Student: The target is a thioredoxin domain-containing protein from Fusarium, and the site mixes greasy side chains with acidic ones. How does a binder cover the first without stranding the second away from water?

The target sequence: MSAVIDLKSEAQFAELISKIPYVIVQAYAPWCPPCRTISPVYDKYSDTYSQPEKCLFTRLNIDDCDELASELGIRSMPAFYFLRNGDKVGNIVGADQSALKELVQAFSNEAQKTQGDVEGQNDQKTLNDHS

The starting minibinder, 86 residues long: SFAVLLYIRLYRRLRRRAARTGDTADYDLVSRLLKEAAIRFLQQRGAEVDENVETPEQMDRLIAQALGVLAAEGISEDDDNYGLNN

In silico complex, binder last:
Amino acid sequence: MSAVIDLKSEAQFAELISKIPYVIVQAYAPWCPPCRTISPVYDKYSDTYSQPEKCLFTRLNIDDCDELASELGIRSMPAFYFLRNGDKVGNIVGADQSALKELVQAFSNEAQKTQGDVEGQNDQKTLNDHS
Amino acid sequence: SFAVLLYIRLYRRLRRRAARTGDTADYDLVSRLLKEAAIRFLQQRGAEVDENVETPEQMDRLIAQALGVLAAEGISEDDDNYGLNN
């Protein structure tokens, strides 16, 4: 069973990122074959690496909420966005399973060391995929 | 800074929607989220912040202050090319 939460609105997303320090967003569309290929992998990782109140896996069907897709800067699919305390700290473009595993593991490890709520812990320590 | 910009744009949209529809639930939620995030954002940067944000005018001042600091960091609400859809 997948622990992935389907994002249905910007307000829902806003609330989630305010409460959960580590949030991952899979951007997908039903008409996107590579999205269907990597979604089961993402689902499996959600079962393994999600942590209640600390690390949350989500997905966004870009056909359902184009305002949020615009806010995230989604230009191609599949894509994955990694948010720490409400800031985008990494992304993956394409169905790159190796990169996805690496970043998910790093994110989950950081979340495991964090005690609970969004505290403004500063470090972008192990998620330096951004230039 | 992504969250602050998101909350500002969403707050403005939801304020207009609440005025049209009378449904304020999302507006009230996002107003609280914006207030908390903007105050925290400003405090983390050493800015002087009035935490008493109760009226729309006080919220507008908080928003302007946060946008000013974001602009000083090279981040503008225009970077997304109209983060608020028309």

Tutor: Its first helix lies against target F13, I17, L72 and the acids E10 and E71, while its second meets target A11, A14 and E15. All structures and outcomes here are computed predictions, not laboratory measurements.

Student: The first trial changes the binder by L to N at position 10, R to H at 13 and L to M at 29. What's the outcome?

Tutor: A predicted reduction in binding. Binder R13 loses its salt bridges to target E10 and E71, probably because histidine is short and mostly neutral. The binder settles elsewhere, with positions 10 and 29 against target W31.

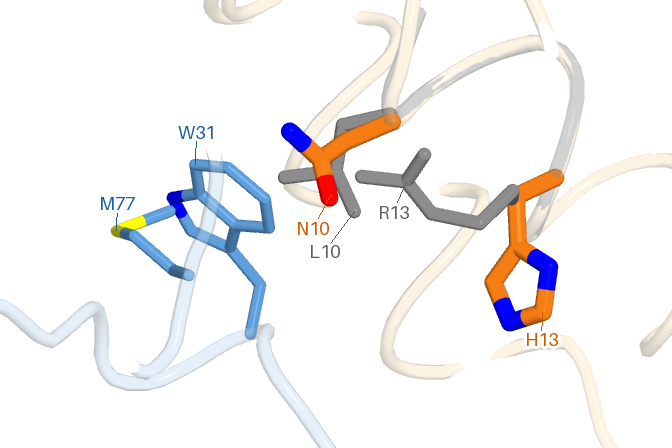
L to N at 10 and R to H at 13 near target W31 and M77, with the old binder laid onto the new pose, old side chains gray, new ones orange and target residues blue. Only one of the repeated predictions is pictured each time, with dashes for its possible hydrogen bonds; the discussion ignores those that don't recur across predictions.

Student: Would I regret ordering S to N at position 1, R to N at 9 and R to V at 40?

Tutor: Probably; predicted binding gets worse. Binder N1 rests on target D87, and position 40 stays off the interface. Position 9 trades its salt bridge with target E71 for a neutral hydrogen bond, plausibly a poorer match for an acid.

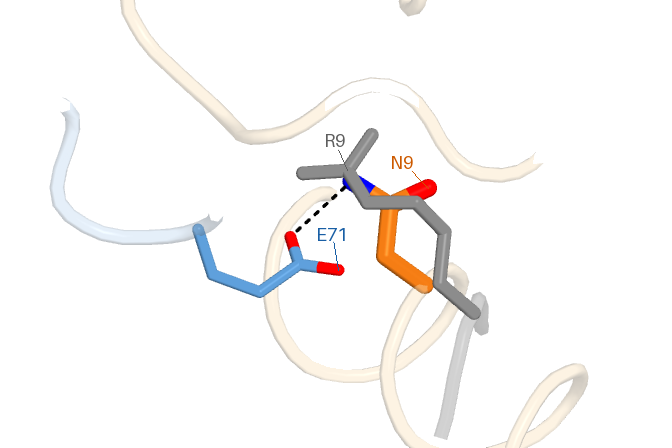
R to N at 9, beside target E71.

Student: Does R to L at position 9, L to M at 33 and R to M at 40 bind better or worse than the running best?

Tutor: Far worse, by prediction, with no reliable placement. Leucine cannot pair with target E71, and the packing of binder L33 on target A14 and E15 may also suffer.

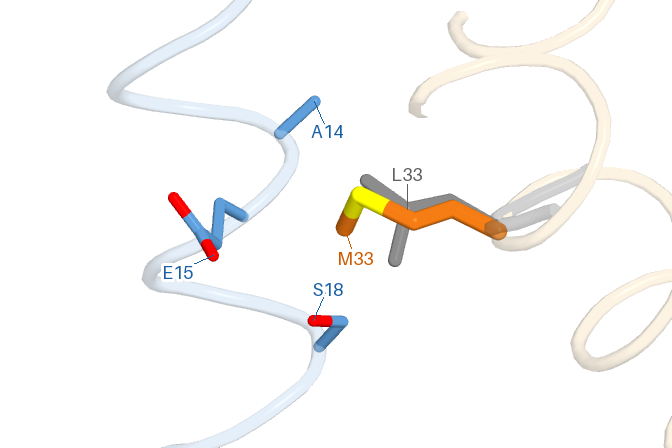
L to M at 33, laid onto the earlier pose near target A14, E15 and S18.

Student: Stronger or weaker with L to Y at position 29, V to R at 30 and R to Q at 40?

Tutor: Much weaker in the prediction, which settles on no arrangement. Binder L29 and V30 originally rest on target E15 and A11, so larger replacements may crowd that helix.

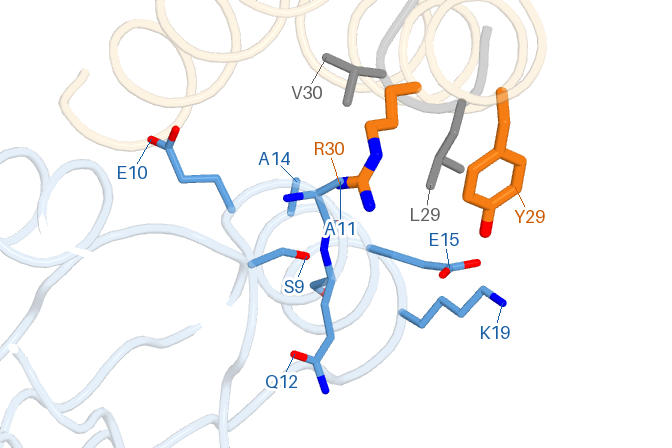
V to R at 30 and L to Y at 29, laid onto the earlier pose near target A11 and E15.

Student: Do Y to M at position 7, A to N at 37 and I to E at 75 compromise recognition?

Tutor: No, predicted recognition improves, and this becomes the running best. Binder M7 still packs on target A14, though tyrosine's backbone hydrogen bond there and its contact with target I17 go. Binder N37 hydrogen-bonds to target S18, which alanine's side chain cannot do, while position 75 makes no lasting contact. The new bond may help, but no substitution is isolated.

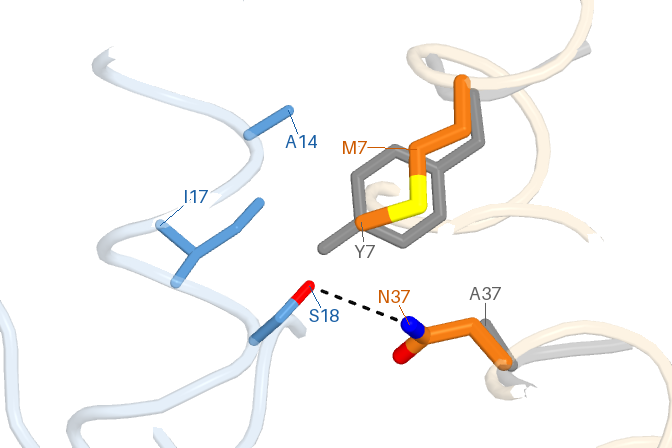
Y to M at 7 and A to N at 37, with target A14, I17 and S18.

Student: Tag F to L at position 2, L to M at 10 and N to G at 81: better, worse or tie?

Tutor: Worse, by a large predicted margin. The ring of binder F2 nestles among target F13, E71, L72, L83 and K88, whereas leucine touches only target D87. Binder S1 also loses its hydrogen bond to that aspartate. Binder M10 adds target F13, apparently too little to offset the vacated hollow.

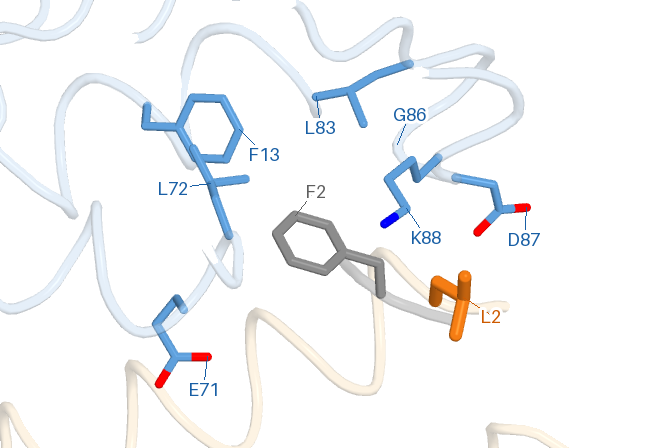
F to L at 2, with target F13, L72, L83, D87 and K88.

Student: What comes of L to F at position 10, L to V at 33 and L to V at 84?

Tutor: A reduction in predicted binding. Binder F10 reaches beyond target E10 to F13, A14, L68 and E71, and binder V33 keeps leucine's partners. The pose shifts, but the contacts alone don't explain the loss.

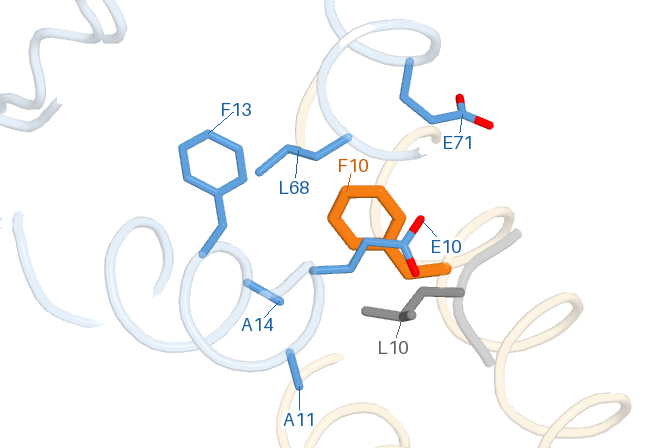
L to F at 10, with target E10, F13, A14, L68 and E71.

Student: Would I regret S to V at position 1, V to L at 30 and L to H at 84?

Tutor: Probably; modelled binding falls sharply. Valine lacks the hydroxyl of binder S1, and the hydrogen bond to target D87 disappears. Binder L30 only grazes target A11. The shifted pose gains some packing but breaks the salt bridge from binder R13 to target E10.

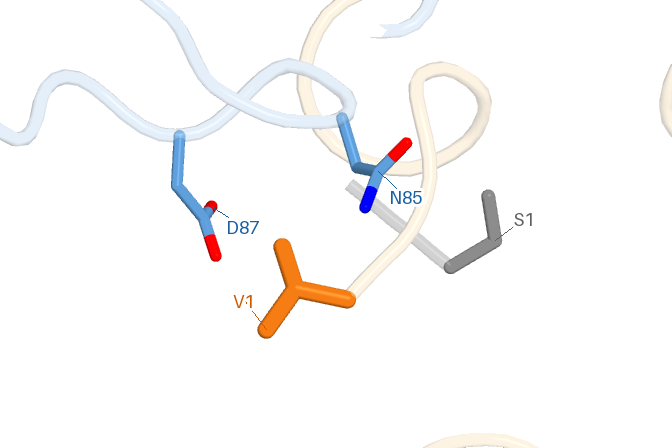
S to V at 1 near target N85 and D87, with the old binder laid onto the new pose.

Student: I'm considering S to D at position 1, N to D at 37 and G to N at 83. Better or worse?

Tutor: Far worse in prediction, with no dependable pose. Binder D1 may repel target D87, and binder D37 adds charge where a neutral amide meets target S18.

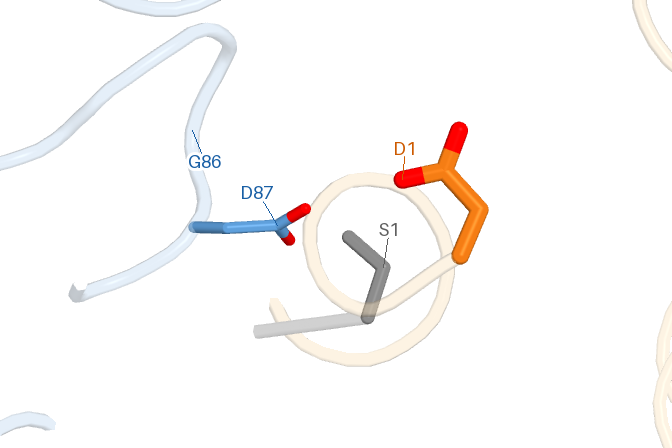
S to D at 1, beside target G86 and D87.

Student: Stronger or weaker with L to K at position 10, R to Y at 13 and G to T at 83?

Tutor: Predicted to be much weaker, and the binding mode is uncertain. Tyrosine cannot keep the salt bridge from binder R13 to target E10, and a lysine nearby apparently doesn't compensate.

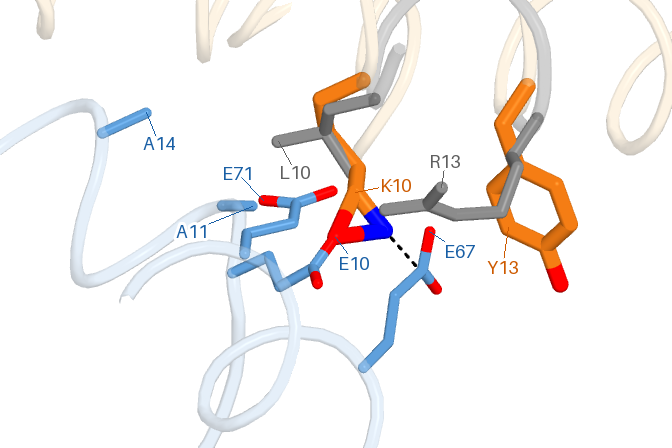
L to K at 10 and R to Y at 13, with target E10, E67 and E71.

Student: Do L to K at position 29, V to Y at 30 and N to R at 81 compromise recognition?

Tutor: Yes, severely in the prediction, leaving no convincing pose. Binder L29 only brushes target E15, so I suspect position 30, where every larger replacement for the valine against target A11 has accompanied a large drop.

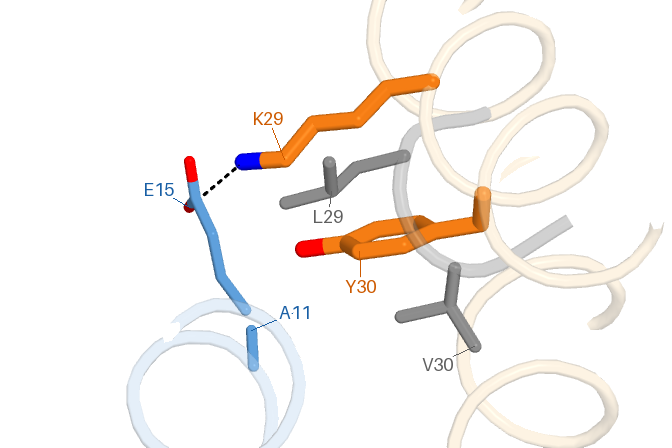
L to K at 29 and V to Y at 30, with target A11 and E15.

Student: How would you tag F to L at position 2, L to Y at 6 and R to N at 9?

Tutor: Far worse, as predicted. Binder Y6 hydrogen-bonds to target E10 and adds packing on target A14 and L68. However, binder L2 again leaves the hollow, and binder N9 scarcely reaches target E71. Those losses could mask any benefit from tyrosine.

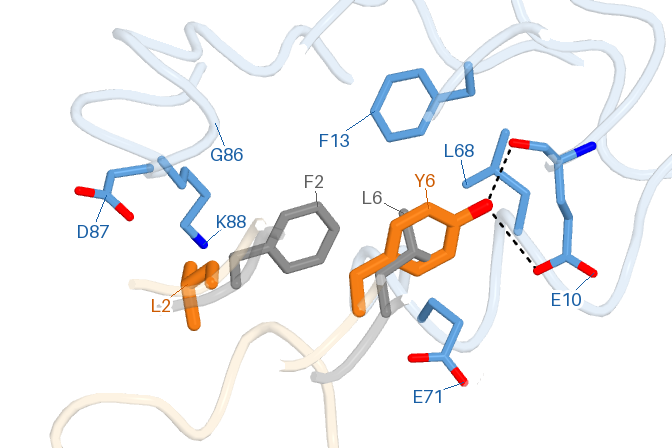
F to L at 2 and L to Y at 6, with target E10, F13, L68, E71 and D87.

Student: What's the outcome of F to Y at position 2, A to Q at 3 and L to K at 33?

Tutor: A large predicted reduction, with no trustworthy placement. Tyrosine could bury a hydroxyl among hydrophobic groups, glutamine could crowd target G86, where binder A3 makes a backbone hydrogen bond, and lysine puts charge beside target A14. Any could be responsible.

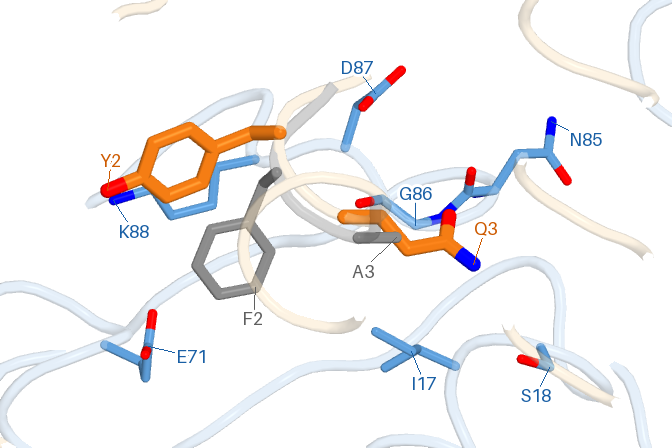
F to Y at 2 and A to Q at 3, laid onto the earlier pose near target G86, D87 and K88.

Student: Would I regret L to R at position 10, R to N at 13 and L to G at 84?

Tutor: Probably; expected binding is far worse and the pose unresolved. Moving the arginine from position 13 to 10 preserves overall charge, but perhaps not the geometry for pairing with target E10.

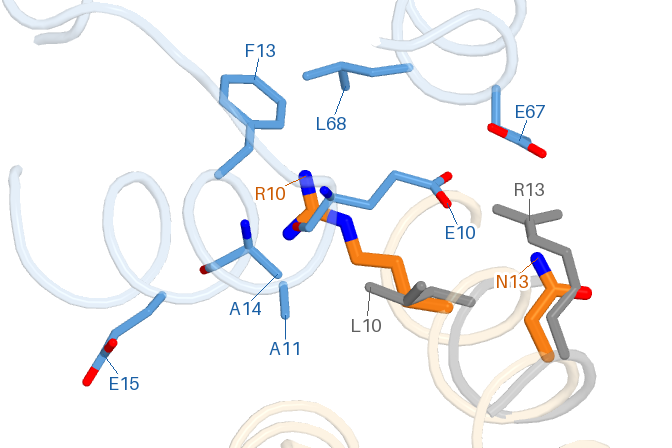
L to R at 10 and R to N at 13, laid onto the earlier pose near target E10 and E67.

Student: Better or worse with R to V at position 13, D to E at 26 and Y to F at 82?

Tutor: Predicted binding is far worse. Target E10 loses its salt bridge and gains a like-charged neighbor in binder E26, despite that residue's hydrogen bond to target S9. The pose shifts, and binder F82 takes over target L72 and L83 from binder F2.

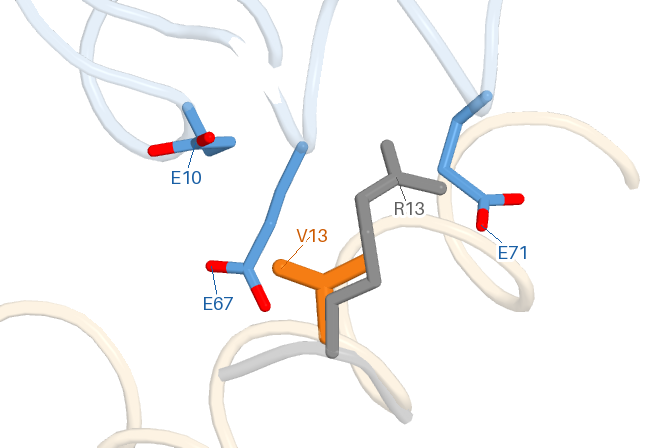
R to V at 13 near target E10, E67 and E71, with the old binder laid onto the new pose.

Student: Stronger or weaker with L to F at position 6, R to E at 61 and Y to F at 82?

Tutor: Much stronger by prediction, making it the running best. Binder L6 touches target F13 and E71; the broader ring keeps both and adds target E10, A14, I17 and L68. Positions 61 and 82 make no lasting contact, so fuller packing is the likeliest cause, though it isn't isolated.

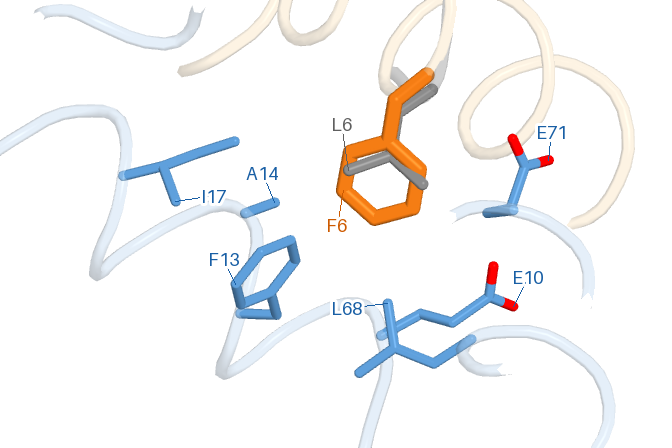
L to F at 6, with target E10, F13, A14, I17, L68 and E71.

Student: Do S to A at position 1, F to I at 6 and R to L at 9 compromise recognition?

Tutor: Yes, heavily in the prediction, with no credible pose. Isoleucine probably cannot cover the ring's patch around target F13, and leucine removes the charge facing target E71.

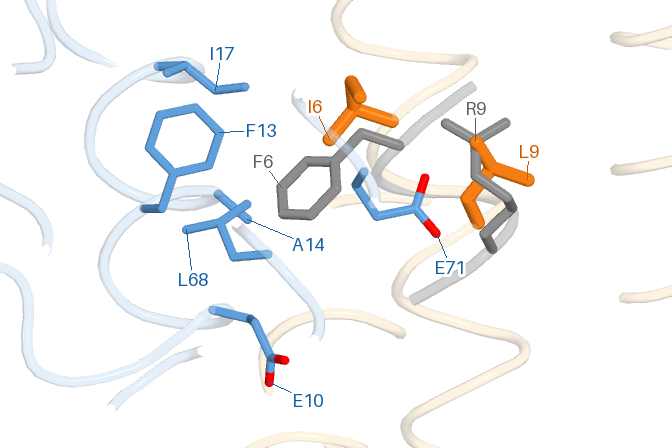
F to I at 6 and R to L at 9, with target F13, I17, L68 and E71.

Student: Which design is best overall?

Tutor: The one carrying M7, N37 and E75, followed by F6, E61 and F82. It is predicted to bind far better than the start, with a confidently modelled interface.

Its sequence: SFAVLFMIRLYRRLRRRAARTGDTADYDLVSRLLKENAIRFLQQRGAEVDENVETPEQMDELIAQALGVLAAEGESEDDDNFGLNN

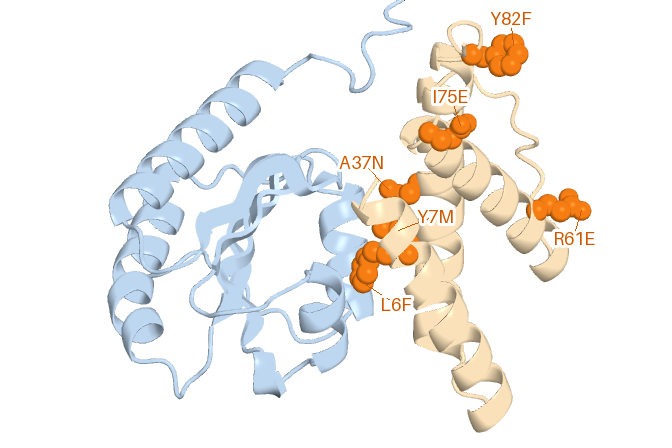
The final complex, with the target pale blue, the binder pale orange and side chains that differ from the start as orange spheres.

Student: So what does this target want?

Tutor: Although the substitutions all came in groups, the predictions favor phenylalanines at binder positions 2 and 6, covering the hydrophobic surface around target F13, and arginines at 9 and 13, pairing with target E71 and E10. They favor small residues at 1 and 3 against target D87 and G86, moderate hydrophobic ones at 7, 10 and 33, valine at 30, and asparagine at 37 for target S18. They disfavor shrinking either ring, removing either arginine, adding bulk against target A11, and bringing acids closer to target E10 or D87.